The target was a phospholipid-binding protein from Cyanobacteriota, or possibly one domain of it: MQSLVATGHTIRGVCYAKTNYLSQSIAALSAIPPERVGLNGEYDYYGLAKRIKTSFHGQVGREAVKQLTVKQRGSAVILSGQVDTLELLDQLVDLALHTEGTTHVEVHDVQVNVLELAQSVRVA

The starting binder was a nanobody of 123 residues: QVQLQESGGGLVQPGGSLRLSCAASGFTFSKSTMYWVRQAPEKGLEWVSTILATIGESYYKDSVKGRFTVSRDNAKNTLYLQMNSLKPEDAAQYYCAKLGRVKGSSRVIIDSRGQGTQVTVSS

Here is the predicted structure of the unmutated complex.
């Protein structure tokens, strides 16, 4: 069985969190804005981006996102660079949207090496 | 355990239409990118279409663009492929697929696919 050859894709778009402000508690009024909460709960102007990077490393591993750049503009998360597959990119957007403090995710020309089919090891 | 079951294949004349379905279970369908692939006799697997879960985009092999439409119903855990203007070269066993990753690696492999459904196009 032969693997399909990957076709590179440039992906751009915006995805909005569905219930971001509803899931954020009244605590945002009394302390740090959610997007400014750092890794240890302290005020960090770039807290959201750092928490997202940590989440990416924990969930998919550092190697999978080594060519991906994560930035924030307020509560907007900006992704650029490269990832291997559309599925990985879609998973990362989902992870970012479910990180507290994110209102939306902007995908800025992310290059995706699509492995249209790789059937070398796994059979259902 | 991931399970995928394709249906809706059959025999059609050139120019005809078929709608394939893929019933999914054993994973979070609504968060998964799904693929349609096909295999003609004595040929390798060929990518046909991709539909993303969160970004909401769909992608097609050039030879089927404009004729095939992939869609999903997350409430029913079902993936669809509407095939119009079918040609003899579209004849194949069609599979829906979910890709997986080898943990700790950037390699992507087919984690699961169904048994497939046959599409035959004959004059």

All structures and outcomes here were computed predictions, and nothing was measured at the bench. Residues are numbered sequentially along each chain, without an antibody scheme.

Let's begin with the site. The binder's CDR2 loop lay against a target helix carrying hydrophobic L86, L89 and V93 among acidic E87, D90 and D94. Its framework and CDR3 met a target loop around L117. A script chose the swaps, applying each step to the running best.

Step one was T54N+Y59I, in CDR2. T54 had made a backbone hydrogen bond to target D90 and rested on V93 and D94, while Y59 had covered target I11 and L86. In this variant, the predicted bond with the target was weaker than in the running best. No reliable pose emerged. Asparagine may have fitted the helix poorly, or the aromatic ring may have been missed.

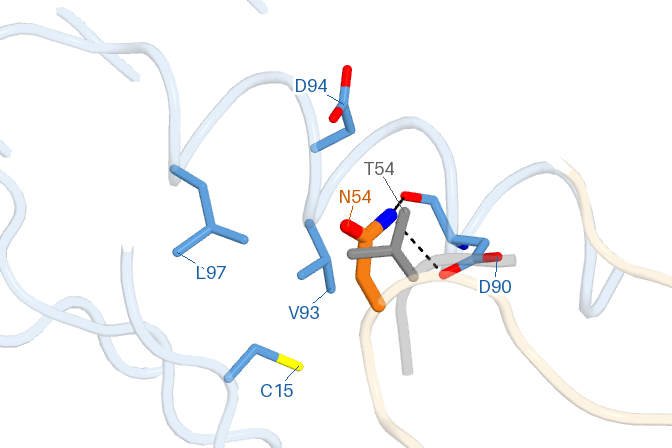
T54N is shown near target D90, V93 and D94, with the old side chain gray, the new one orange and target residues blue. Throughout, dashed lines are the polar contacts of just the one model drawn; the text goes by what most predictions agree on, which may be fewer bonds.

Step two was I55L+I110L. I55 had touched target C15, L89, D90 and V93, and I110 had leaned on target L117. According to the prediction, the pair made the binder no better or worse at holding the target, and it was left behind. The pose shifted, with binder L55 keeping the same partners and L110 finding no steady one. Position 55 apparently tolerated either hydrophobic shape.

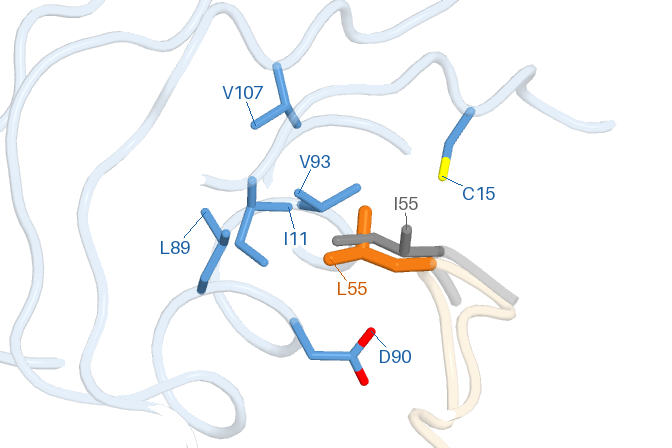
I55L is shown among target C15, L89, D90 and V93.

Step three was R107Y, in CDR3, where the arginine had only grazed target S120. The binder's predicted grip loosened. The variant could not be placed with confidence, and so faint a contact hardly explained the loss. Perhaps the positive charge had helped near an acidic site.

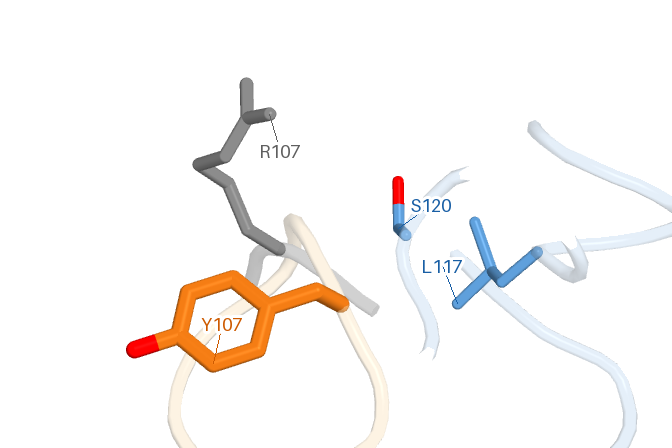
R107Y is shown beside target L117 and S120.

Step four was K103P+V108A+I110L, all in CDR3. K103 had lacked a steady partner, V108 had rested on target T85, and I110 on target L117. The variant was predicted to perform worse than the running best. Its pose was uncertain. Proline could have constrained the loop and alanine offered less packing surface, but no single swap could be blamed.

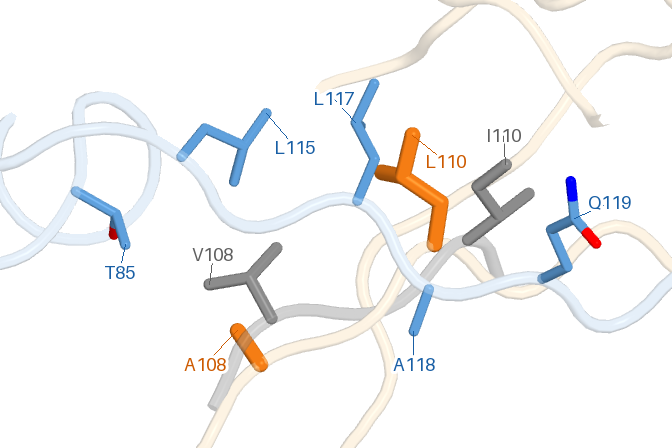
I110L and V108A are shown with target T85, L115 and L117.

Step five was L52F+Y59N+R107F. L52 had sat against target L86 and D90, Y59 against target I11 and L86, and R107 had brushed target S120. The variant showed poorer computed binding. With no dependable pose, we could only guess at crowding at binder position 52, lost packing at 59, or lost charge at 107.

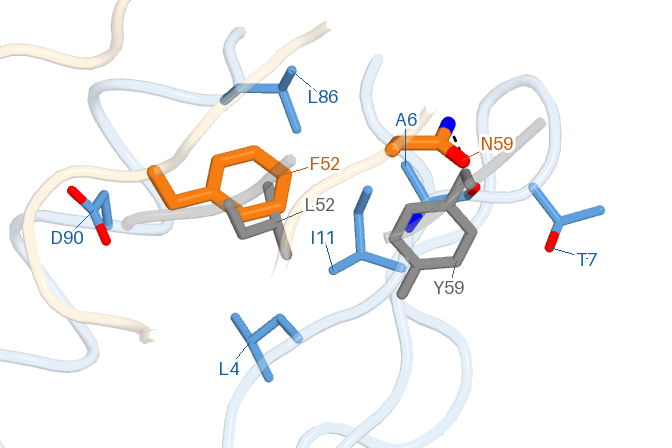
L52F and Y59N are shown near target I11, L86 and D90.

Step six, still on the starting design, was E57I+I109E. E57, in CDR2, had made no lasting contact, and I109, in CDR3, had skimmed target A118 and R122. The predicted verdict on binding was greatly improved, and this became the running best.

Look at what each new residue found. Binder I57 nestled against target L4, I11 and L86, a hydrophobic patch that would offer a glutamate little. Binder E109 formed a salt bridge with target R122. Both matches made chemical sense, and since they arrived together, neither earned the credit alone.

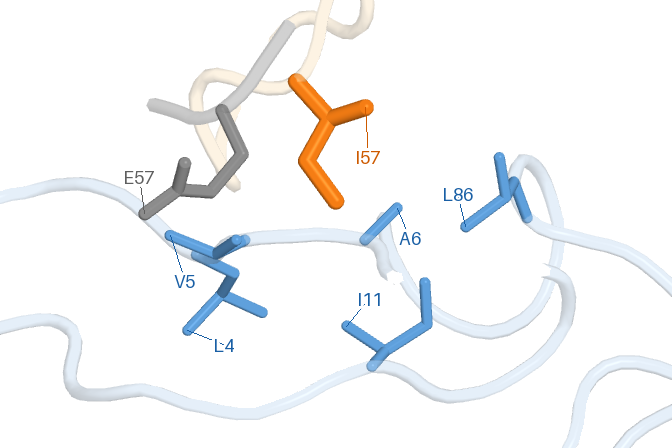
E57I is shown with target L4, I11 and L86.

Step seven was V102I, at a CDR3 position that had no steady contact. The modelled bond with the target was stronger than in the running best, so the swap was kept. Binder I102 now reached target E87 and L88, suggesting that one extra carbon had closed a gap. Elsewhere, binder Y59 gained a hydrogen bond to target E87, while binder E109 lost its salt bridge.

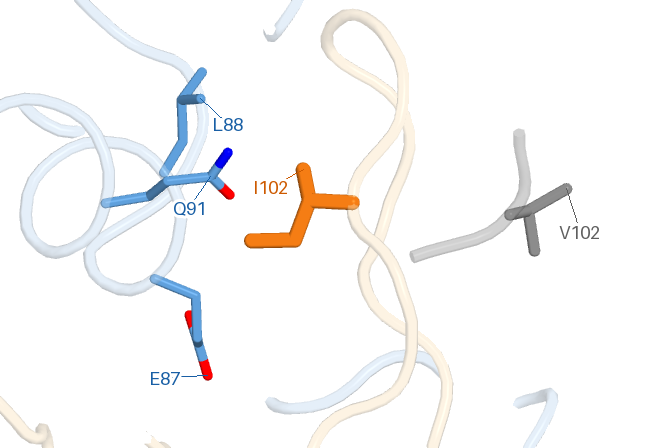
V102I is shown near target E87, L88 and Q91, with the old binder laid onto the new pose.

Step eight was L52T+I102L. L52 had lain against target L86, E87 and D90, and I102 against target E87 and L88. The prediction left the binder about equally able to hold the target, and the running best stayed. In a shifted pose, binder T52 hydrogen-bonded to target D90, while binder L102 had no stable contact. Other hydrogen bonds came and went, so gains may have offset losses.

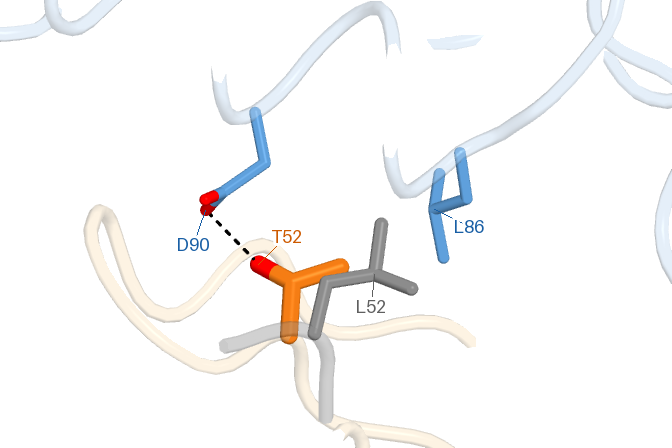
L52T is shown beside target L86 and D90, with the old binder laid onto the new pose.

Step nine was T54K+S105I. T54 had its backbone hydrogen bond to target D90 and pressed on D94, while S105 had just reached target D84. The computed grip loosened sharply, and no trustworthy pose remained. You might expect lysine to suit those aspartates, but its length may have mattered more than its charge. The bulkier residue at binder position 105 was another possible cause.

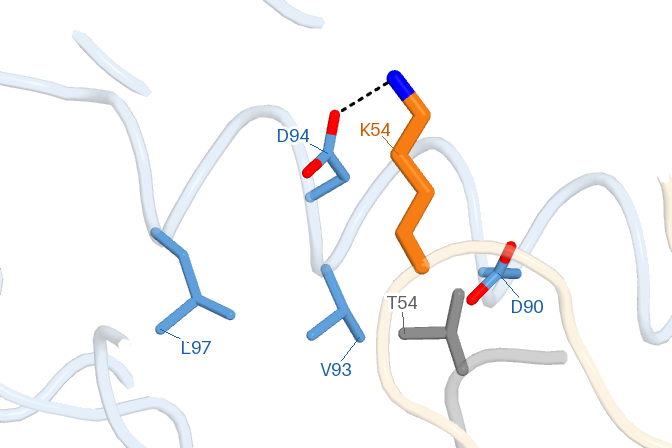
T54K is shown with target D90, V93, D94 and L97.

Step ten was T33N+S105G. T33, in CDR1, had lightly touched target E87 and D90, as S105 had target D84. The variant performed better than the running best in the prediction, and replaced it.

The new residues also made only light contact, N33 with the same partners and G105 with target V60, A64 and L88. Around them, though, binder S106 gained a hydrogen bond to target D84, and binder I102 a backbone one to target Q91. Glycine's flexibility may have let CDR3 settle, although its effect was never separated from that of N33.

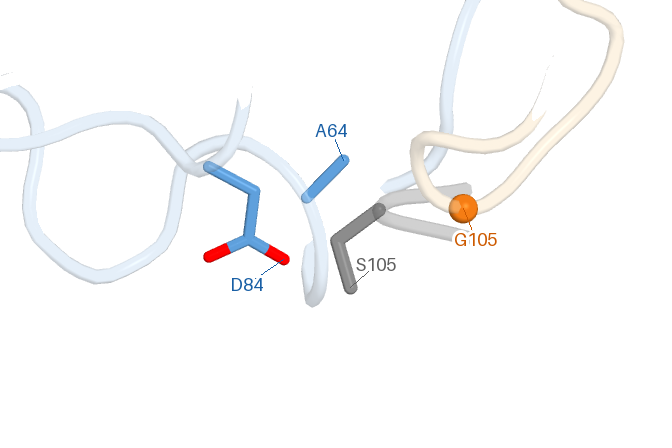
S105G is shown near target A64 and D84.

Step eleven was R101Y, replacing a CDR3 arginine that had grazed target Q91. The variant showed essentially unchanged predicted binding and was set aside. The tyrosine found no steady partner, and the two CDR3 hydrogen bonds just gained disappeared. That cautioned us against giving any one modelled bond much weight.

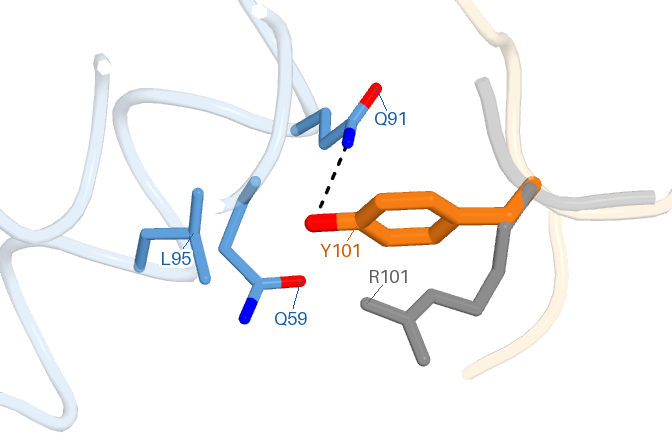
R101Y is shown with target Q59, Q91 and L95.

Step twelve was L52D+L99D+R107E. L52 had contacted target L86, E87 and D90, L99 had brushed target L117, and R107 had hydrogen-bonded to target S120. The computed verdict on binding was much worsened. There was no reliable pose to inspect, but every swap made the binder more negative. Repulsion from the acidic helix was a plausible cause, along with lost hydrophobic packing.

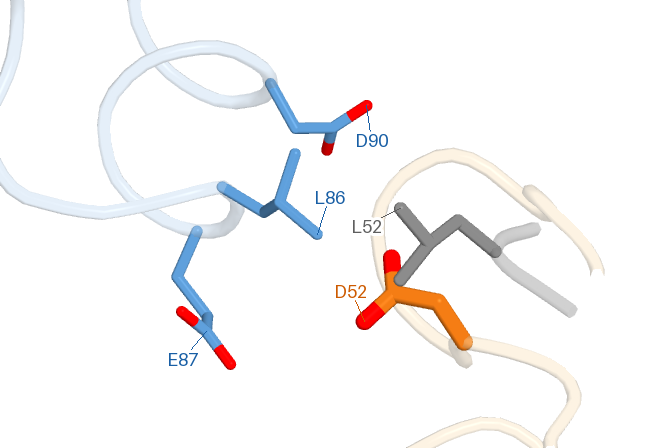
L52D is shown beside target L86, E87 and D90.

Step thirteen was G104N+V108P. G104 had skimmed target Q59 and V60, and V108 had rested on target E87. The predicted bond with the target was about as strong as in the running best, which stayed in place. Binder N104 still grazed target V60, and binder P108 lay on target L117, apparently trading one contact for another of similar worth.

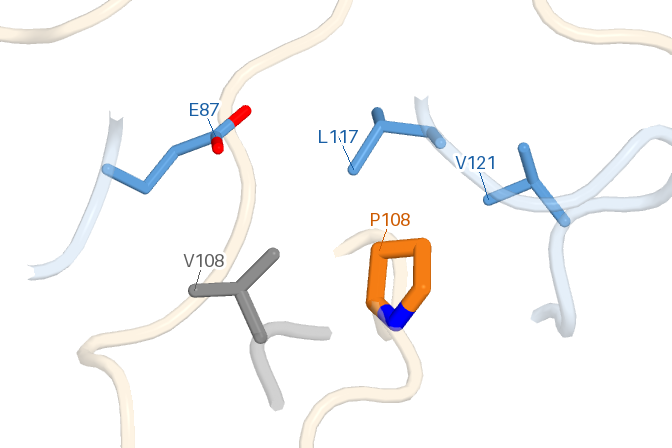
V108P is shown with target E87, L117 and V121.

Step fourteen was I57E+I102V, restoring two starting residues. I57 had covered target L4, I11 and L86, while I102 had met target E87, L88 and Q91. According to the prediction, the binder became far worse at holding the target. It could no longer be placed confidently, even with its E109 retained. This supported the value of the two isoleucines, probably through their packing, without dividing it between them.

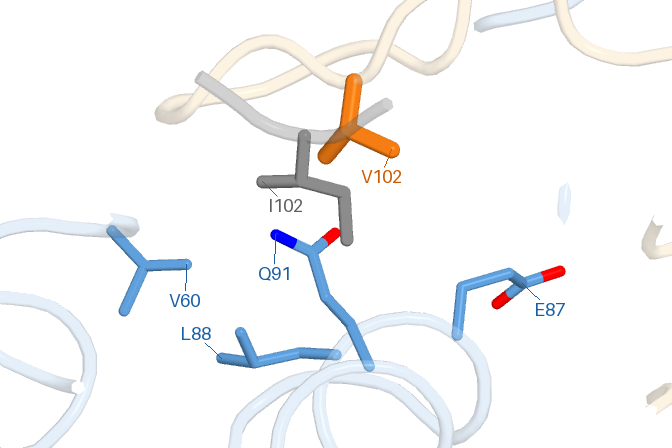
I102V is shown near target V60, E87, L88 and Q91, with the variant laid onto the earlier design's pose.

Step fifteen was F29L+G104N+V108P. F29, in CDR1, had no steady contact, G104 had brushed target Q59 and V60, and V108 had leaned on target E87. The modelled grip tightened, and all three swaps were carried forward.

This time binder P108 stayed on target E87, with binder N104 still grazing target V60. Binder T54 gained a hydrogen bond to target D94, and binder S106 a backbone one to target T85. Recall that the two CDR3 swaps alone had made little difference, so F29L tipped the balance in this background. Yet L29 had no steady target contact to explain why. It may have acted indirectly, through the seating of the loops.

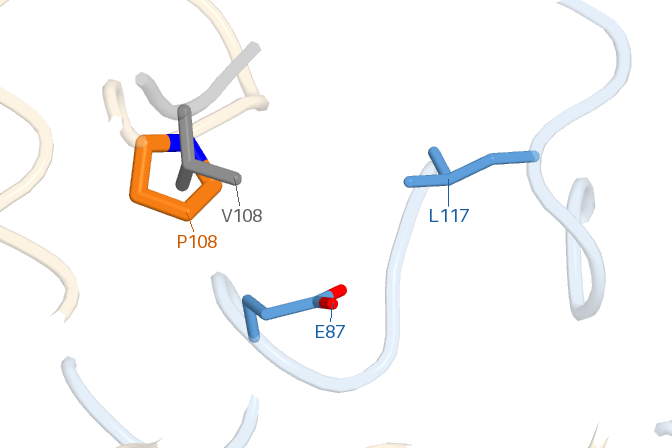
V108P is shown beside target E87 and L117.

Step sixteen was T54E. The threonine had lain against target V93 and D94, with hydrogen bonds to D90 and D94. The variant was predicted to perform worse than the running best and was dropped. The glutamate kept the backbone bond and even reached target L97, but it lost the hydrogen bond to D94 and put a negative charge beside that aspartate. Repulsion was the likely cost, though binder W47 also lost contact with target L117.

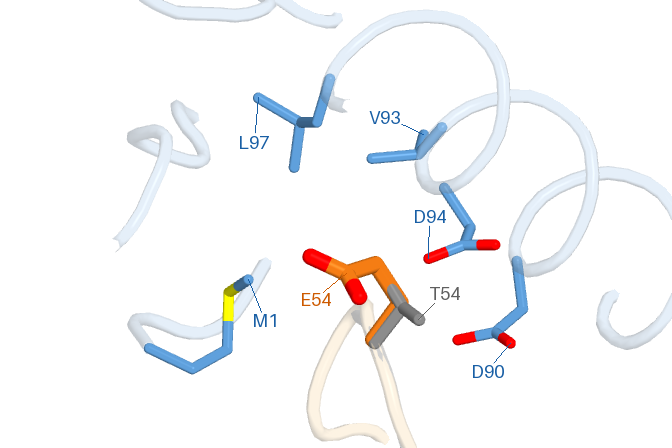
T54E is shown among target D90, V93, D94 and L97.

The overall best was therefore the design from step fifteen, carrying F29L+T33N+E57I+V102I+G104N+S105G+V108P+I109E, with far better predicted binding than the start.

Its sequence was: QVQLQESGGGLVQPGGSLRLSCAASGFTLSKSNMYWVRQAPEKGLEWVSTILATIGISYYKDSVKGRFTVSRDNAKNTLYLQMNSLKPEDAAQYYCAKLGRIKNGSRPEIDSRGQGTQVTVSS

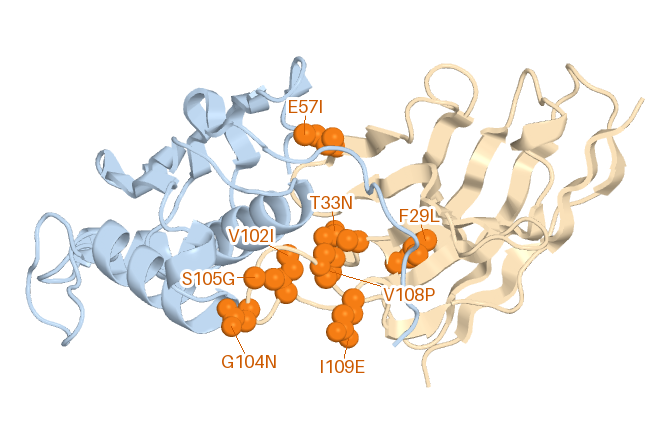
The final complex is shown with the target pale blue, the binder pale orange, and side chains that differ from the start as orange spheres.

So what did this target want? The predictions favored a hydrophobic CDR2 face, with binder L52, I55, I57 and Y59 together covering target L4, I11, L86 and V93. At binder position 54 they favored compact, hydrogen-bonding threonine. At 102 they favored isoleucine, which reached target E87 and L88 where valine and leucine made no steady contact.

Around that core, the favored design met the target's acids with polar or positive partners: binder N33 with D90, Y35 and Y59 with E87, S106 with D84, and the replaceable R101 with D94. Along the target's tail, binder V37, L45, W47 and I110 supplied hydrophobic contact with L117 and V121, and binder E109 again formed its salt bridge with target R122.

The predictions argued against glutamate at binder position 54 and tyrosine at 107. Less directly, from combined swaps, they disfavored acids at 52 and 57, asparagine or lysine at 54, and other replacements of R107. In short, they favored covering the target's hydrophobic patches while keeping negative charge away from its acidic helix.